Client: The target is PTS sugar transporter subunit IIA from Latilactobacillus curvatus, and the starting design is a 75-residue minibinder. How does it sit?

Target: MAIYIKQIKSRVTKKDIFQIIRNSATQTKTIDLSDTIIQDLILREKDGSTRIAKHTVMPHVIADYVQKNMILIIRLDHPVQWLDKGKVQTIIVLLIRQNDSYLETFLEMCCDELFLKELSQAQYSVTDIQLLIDKKEK

Starting design: SVEKLERIFEVLLGPEADRELLRLVRRLFRRAARRGDGDDGEIERAFREIDAELERRNSRSRWWFRIMYERFLRR

Modelled complex:
């Protein structure tokens, strides 16, 4: 399982964000370019809100075509209007193939409002997240 | 917080979160939020009811639900 963070400085649309997700997942060999990830993300959005905090959404795909679990955190310098209820600054993308203890621990950490606040800060790194996961796994 | 955990679980259920399943889920989390009020048997029965429904639906979310229960709700 792998965790990635992308800081996006330019103004982007929700469509741009879905392209970023597909490109990142392809580059990491988490999916094949021919897979239906953008359609599946759009379908998930149609079925209800993925918002987990005021400025944070958690779009996700659980599918057999996902080759390995992947967490992609997208931070926006310029928040984007999101489908349901206002602007989003942090997007926590979950691409899920199967159970993974690191993914479980990451989701537990997302129940902590302080952690969600830290995730939104530009200086917070993948190493910081990995260290917290490793400590909780002990 | 229990409320955040319930929200994340509802988000992960996604399209399966129809009125019937949400009622079962809300019941589980209400019982889990009460301090020493009910016995652990009531929380476990609520969990088993949801688990059975997810099995009946052949839900891909069932393994998530079982893990979240074991890690955060089972006492």
């Amino acid at each position: 399982m792998a965790i990635y963070i992308k800081q996006i400085k330019s103004r982007v649309t929700k469509k741009d964000i879905f392209q970023i997700i597909r490109n990142s997942a392809t580059q990491t060999k988490t999916i094949d370019l021919s897979d239906t990830i953008i359609q599946d993300l759009i379908l998930r959005e149609k079925d209800g809100s993925t918002r987990i905090a005021k400025h944070t959404v958690m779009p996700h795909v659980i599918a057999d075509y996902v080759q390995k679990n992947m967490i992609l955190i997208i931070r926006l310098d310029h928040p984007v209007q999101w489908l349901d209820k206002g602007k989003v600054q942090t997007i926590i993308v979950l691409l899920i193939r199967q159970n993974d203890s690191y993914l479980e621990t990451f989701l537990e950490m997302c129940c902590d409002e302080l952690f969600l606040k830290e995730l939104s800060q530009a200086q917070y790194s993948v190493t910081d997240i990995q260290l917290l996961i490793d400590k909780k796994e002990k | 917080s229990v409320e955040k955990l319930e929200r994340i679980f509802e988000v992960l259920l996604g399209p399966e979160a129809d009125r019937e399943l949400l009622r079962l889920v809300r019941r589980l989390f209400r019982r889990a939020a009460r301090r020493g009020d009910g016995d652990d048997g009531e929380i476990e029965r609520a969990f088993r009811e949801i688990d059975a429904e997810l099995e009946r639906r052949n839900s891909r979310s069932r393994w998530w639900f079982r893990i979240m229960y074991e890690r955060f709700l089972r006492r």

Consultant: Mainly on its first and fourth helices. Binder L5, I8, V11 and L12 line a surface that includes target T50, I52, H60, L107 and C111, while binder K4 and R7 hydrogen-bond to a target loop. On the fourth helix, W63 and W64 lie against target I96, and R71 forms salt bridges with target E104 and E108. Every structure and outcome here is a computed prediction, not a laboratory measurement.

Client: With that design as the baseline, what does the mutation R60→K do?

Consultant: Expected binding is about the same, so the baseline stays. This binder loop residue gives up its salt bridge with target D64 and only grazes target I62, which suggests the bridge contributes little.

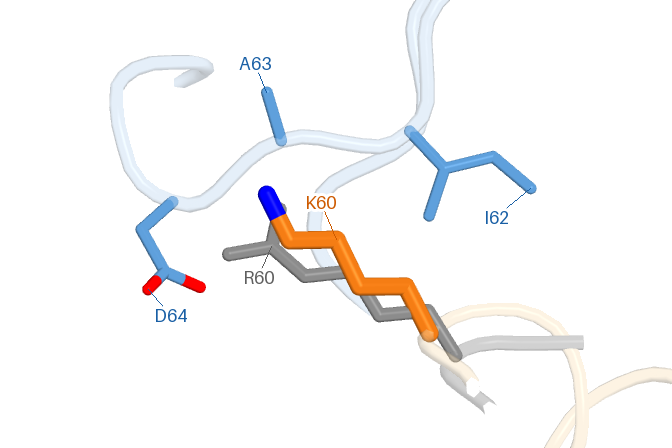
Binder R60→K near target I62, A63 and D64, with the old side chain gray, the new one orange and target residues blue. These views use one predicted model apiece and draw its polar contacts as dashes; only those that persist from model to model count as bonds in the text.

Client: What about K4→Q with W63→E?

Consultant: The candidate is expected to bind much like the baseline, and is not kept. Glutamine preserves the hydrogen bond to target I52's backbone but cannot form lysine's salt bridge with target E113. Glutamate loses the tryptophan's packing around target I96, and binder R7 lets go of target S49. Together, these losses seem tolerable.

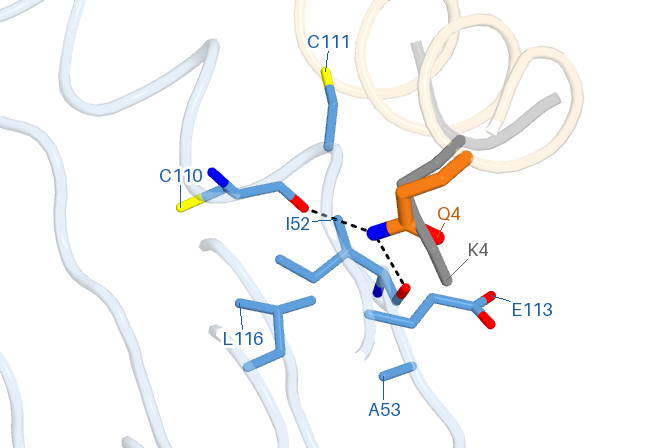
Binder K4→Q near target I52, C110, C111 and E113.

Client: And I8→L, I67→R, R71→K and F72→R together?

Consultant: Predicted binding holds level, and so does the baseline. Leucine moves position 8's packing from target I52, C110 and C111 to M58 and L107. The new positive side chains all pair with target E104 or E108, but complementing that acidic patch brings no net gain here.

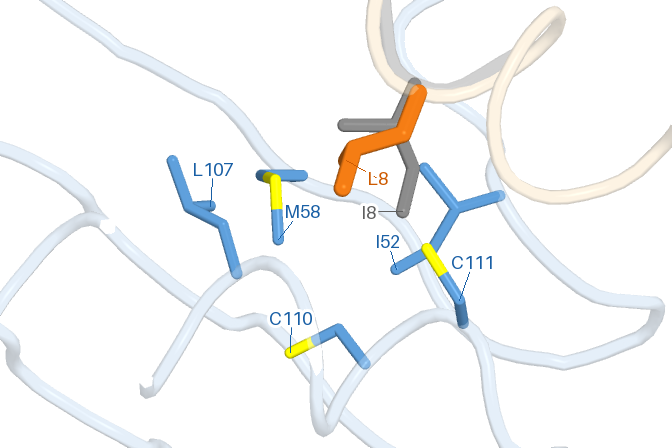
Binder I8→L among target I52, M58, L107, C110 and C111.

Client: How does L12→H fare?

Consultant: It is expected to be a weaker binder and is dropped. The leucine, on the first helix, packs against target H60 and L107. With histidine, no reliable placement emerges, so I can only infer that a polar ring fits this spot poorly.

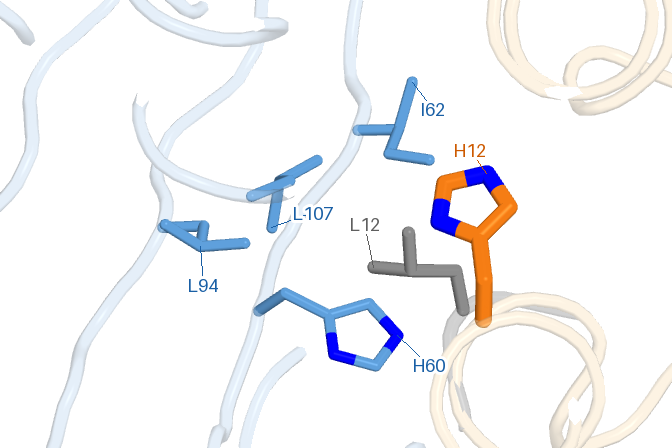
Binder L12→H laid onto the baseline pose, near target H60, I62, L94 and L107.

Client: What happens with P15→V?

Consultant: This is expected to be a much stronger binder, and it becomes the baseline. The loop proline rests on target D47, which valine hardly reaches. The gains lie nearby: binder L12's backbone hydrogen-bonds to target H60, and binder E16 meets target G48 and bonds to S49's backbone. Removing proline's ring may let the loop settle better.

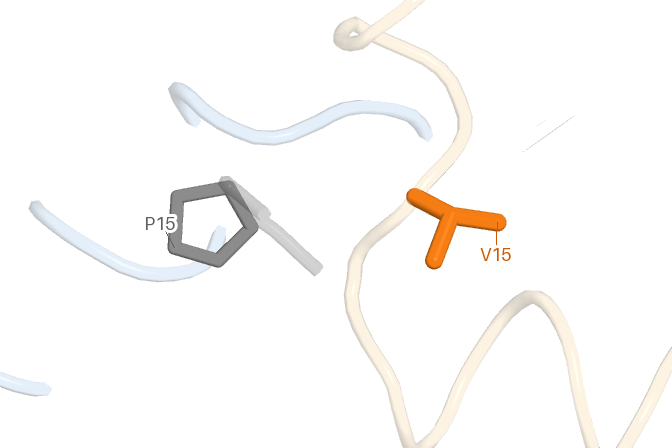
Binder P15→V, with the old binder laid onto the new pose.

Client: What about L5→M and I8→L?

Consultant: No real change in binding is predicted, so neither is adopted here. Methionine covers target C111 as leucine does, and position 8 again turns toward target M58 and L107. One hydrophobic arrangement appears as good as the other.

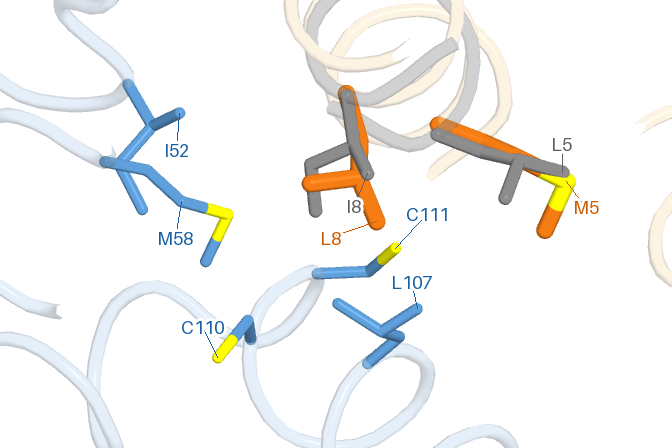
Binder L5→M and I8→L near target I52, M58, L107, C110 and C111.

Client: And W63→E alone?

Consultant: It should bind about equally well by the prediction, leaving the baseline in place. Tryptophan spreads over target I62 and I96 through N99, while glutamate makes no lasting contact. A large contact can evidently be dispensable.

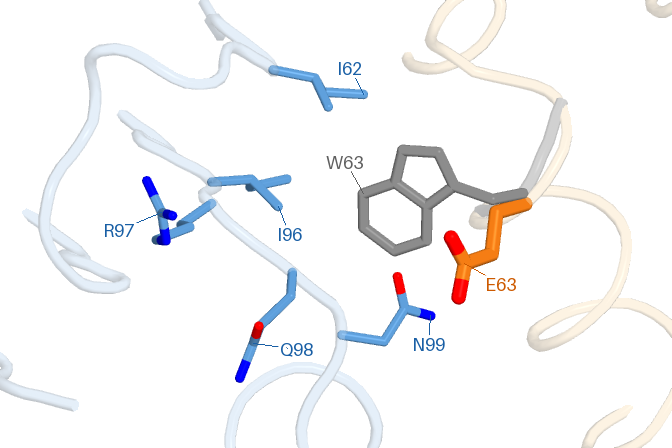
Binder W63→E beside target I62, I96, R97, Q98 and N99.

Client: How about F47→K, R60→A, W63→I and R71→K?

Consultant: A much weaker binder is expected, and the baseline stands. The pose shifts, position 63 disengages, and position 71 loses its salt bridges to target E104 and E108. Binder F47, on the third helix, has no stable target contact, so a charge there might disturb the binder's own fold, but no mutation is isolated.

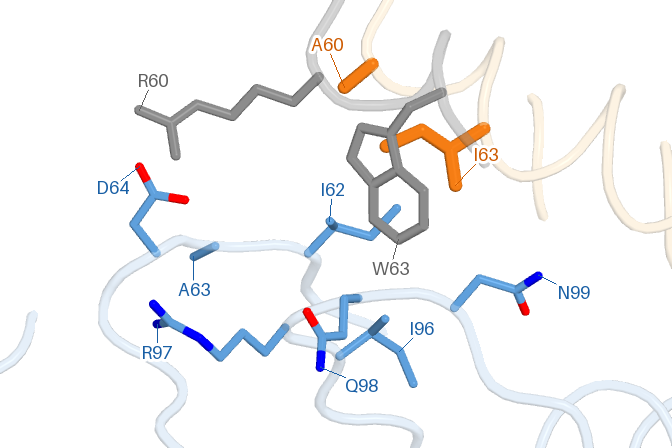
Binder W63→I and R60→A near target I62, D64, I96 and N99.

Client: What do K4→H, R7→I, E16→S and A17→R give?

Consultant: They give a candidate expected to bind far more weakly, so it is set aside. The binder adopts a different pose. Positions 4, 7, 16 and 17 lose their hydrogen bonds to the target loop from D47 to I52, and binder R17 reaches target D64 and R97 instead. That polar network may hold the original orientation.

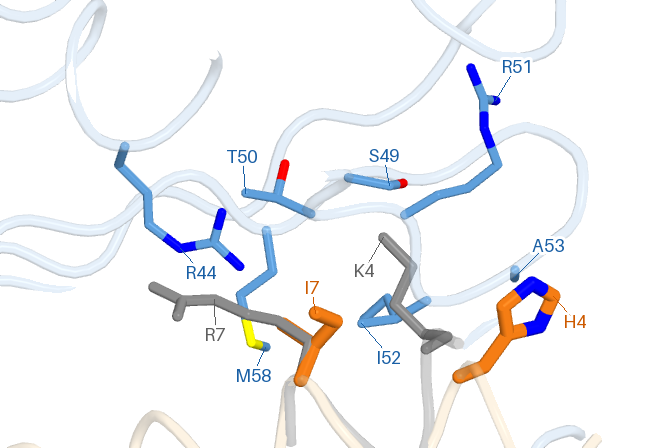
Binder K4→H and R7→I near target S49, T50, R51, I52 and M58, with the old binder laid onto the new pose.

Client: And L12→I?

Consultant: Expected binding is much weaker, and leucine stays. No dependable pose remains to compare with leucine's contacts at target H60 and L107. Isoleucine is just as hydrophobic but branches closer to the backbone, so, taken with histidine, it suggests this site is selective about shape.

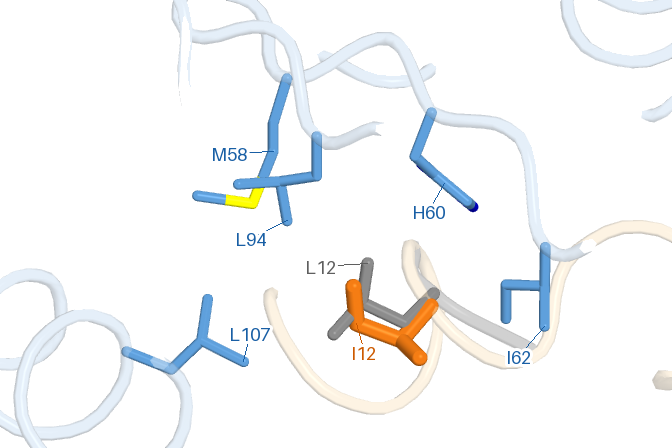
Binder L12→I near target M58, H60, I62, L94 and L107.

Client: What about A17→Y with I67→G?

Consultant: The pair is expected to make a stronger binder and is carried forward. Tyrosine trades alanine's backbone hydrogen bond with target D47 for broader packing across target K46, D47 and G48. Glycine retains only faint contact with target N99 and E104, while binder M68 gains target E104. Either mutation could be responsible.

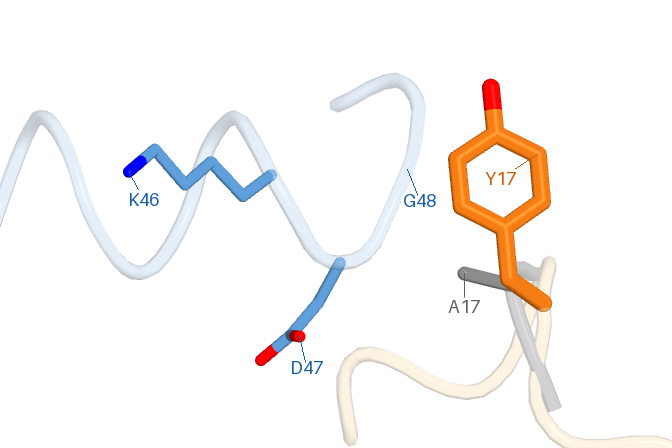
Binder A17→Y beside target K46, D47 and G48.

Client: How do L5→M, I8→L, W63→E and W64→I do together?

Consultant: This candidate is expected to be a stronger binder and takes over as the baseline. Isoleucine 64 keeps the packing on target I62 and N99 and adds I96, a hydrophobic partner, though a backbone hydrogen bond to N99 goes. Binder L8 meets target M58 and L107. The other mutations were neutral earlier, which points to W64→I, but the baseline has since changed and it never appears alone.

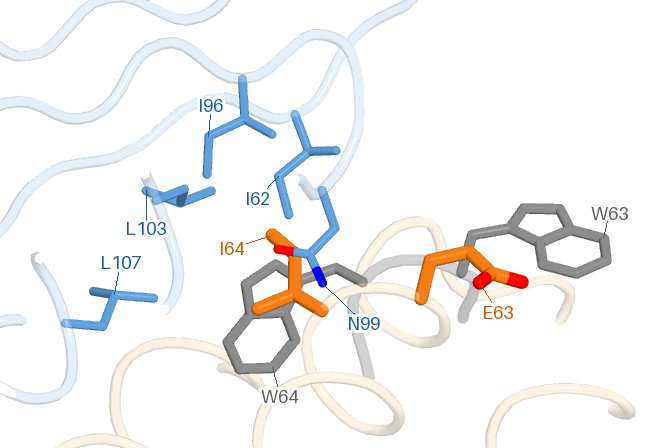
Binder W64→I and W63→E near target I62, I96, N99, L103 and L107.

Client: And R7→W, E16→S, Y17→Q and R71→T?

Consultant: The expectation is a far weaker binder, so none is kept. No trustworthy pose emerges. The mutations replace side chains that engage the target loop from K46 to R51, along with the arginine that pairs with target E108, so both sides of the interface may suffer.

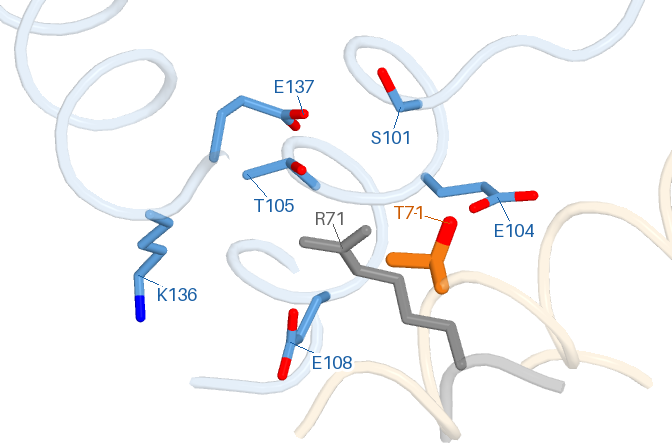
Binder R71→T laid onto the baseline pose, near target E104, T105 and E108.

Client: What does V2→A with D37→R change?

Consultant: Predicted binding is essentially unchanged, as is the baseline. Neither binder position, in the first helix or in a loop, holds a contact with the target before or after.

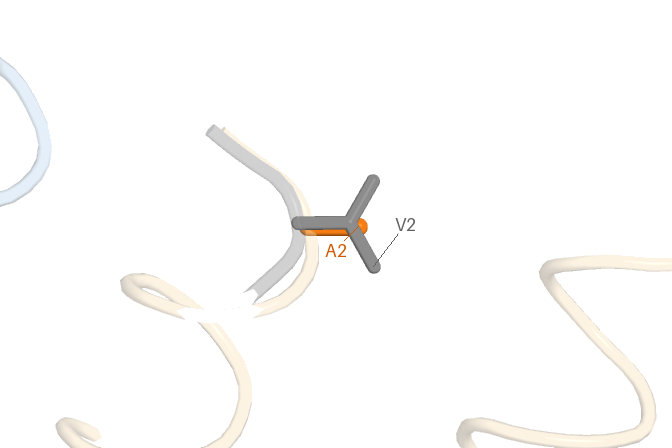
Close-up of binder V2→A.

Client: How about E16→Y and R60→L?

Consultant: Much weaker binding is expected, and the candidate is dropped. Tyrosine still lies on target G48, but the hydrogen bond to target S49 gives way to a backbone bond with target D47. Binder R7 also loses its bond to S49's backbone, while position 60 keeps target I62. The loop may be seated less well, though these modest changes don't fully explain the drop.

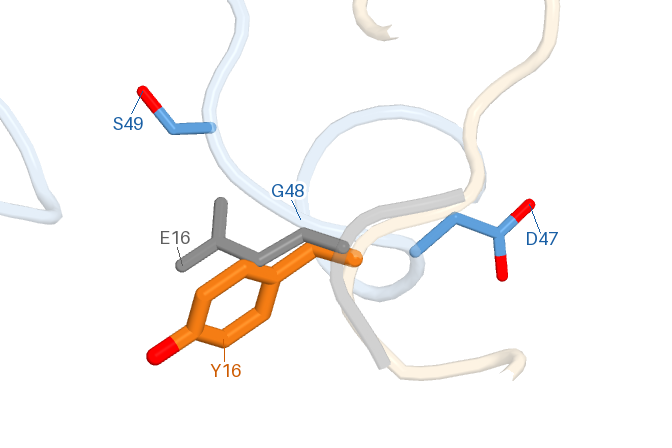
Binder E16→Y beside target D47, G48 and S49.

Client: What about K4→W, L8→K, L12→M and I64→Q?

Consultant: That is expected to be a much weaker binder, and the baseline remains. It cannot be placed with confidence. Charged or polar groups replace the hydrophobic side chains facing target M58, L107, I62 and I96, and the sensitive binder L12 changes too, so there are several plausible causes.

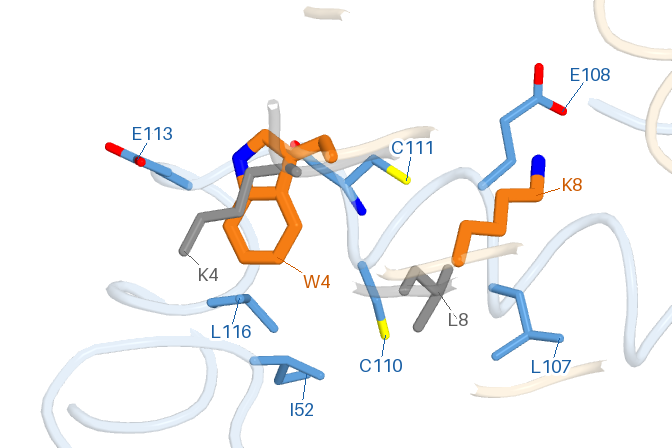
Binder K4→W and L8→K near target I52, L107, C111 and E113.

Client: And R71→K alone?

Consultant: Neither stronger nor weaker binding is expected, so arginine stays. Lysine keeps contact with target E104 and T105, adds hydrogen bonding to S101, and moves the salt bridge from target E108 to E137. This acidic area seems to accept either positive side chain.

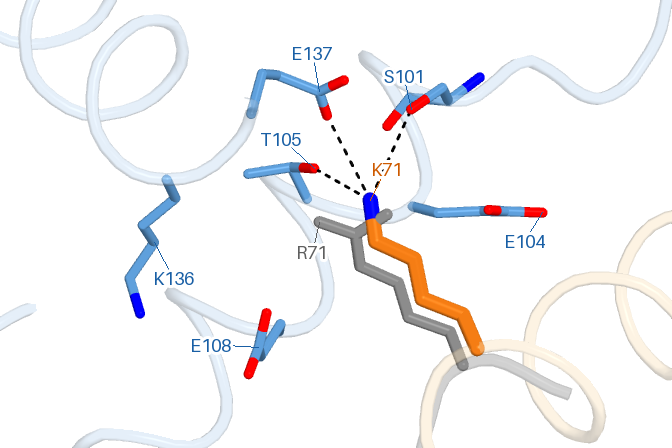
Binder R71→K among target S101, E104, T105, E108 and E137.

Client: What happens with K4→I, G14→A, E16→Q and Y17→L?

Consultant: They are expected to weaken binding greatly and are not adopted. There is no credible pose to inspect. Isoleucine cannot make lysine's bonds to target I52 and E113, and the rest alter the binder loop facing target K46 through S49, where glycine's flexibility may matter. The effects can't be separated.

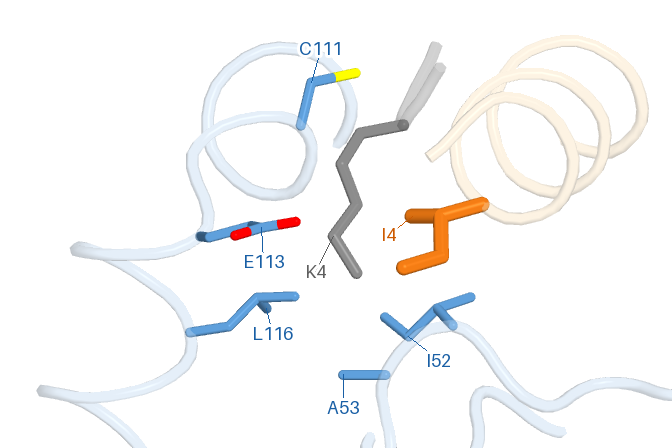
Binder K4→I near target I52, A53, C111 and E113.

Client: Which design is best overall?

Consultant: The one carrying L5→M, I8→L, P15→V, A17→Y, W63→E, W64→I and I67→G. It is expected to be a much stronger binder than the start, with a confidently modelled interface.

Final design: SVEKMERLFEVLLGVEYDRELLRLVRRLFRRAARRGDGDDGEIERAFREIDAELERRNSRSREIFRGMYERFLRR

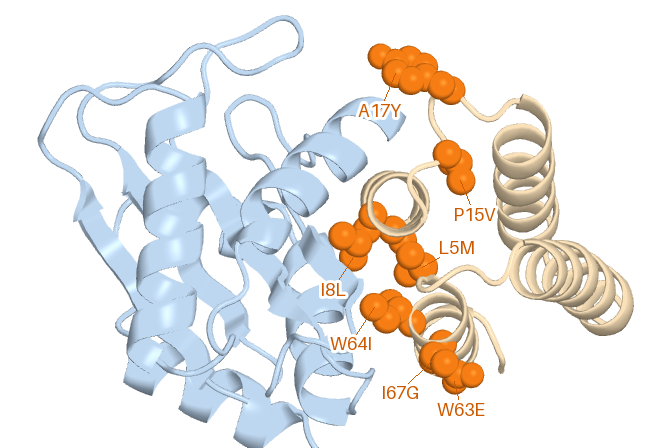
The whole final complex, with the target pale blue, the binder pale orange and side chains that differ from the start as orange spheres.

Client: So what does this target want from a binder?

Consultant: The predictions favor a hydrophobic first-helix face at binder positions 5, 8, 11 and 12, covering target C111, M58, I52, H60 and L107. Leucine at 12 looks especially important, since histidine and isoleucine each weaken predicted binding. Valine is favored over proline at 15, apparently for the loop's shape.

Along the target loop from K46 to I52, they favor hydrogen bonding from binder K4, R7 and E16, with Y17 packing alongside, although that evidence comes from combined mutations and glutamine is tolerated at 4. On the fourth helix, the favored design sets I64 against target I62 and I96, M68 and F72 against target L107, and a positive residue at 71 toward the target's glutamates. Binder position 63 needs no large ring, and extra positive charges bring no evident gain. The predictions argue against replacing L12, combining polar substitutions on the hydrophobic face, or stripping away the hydrogen bonds to the target loop.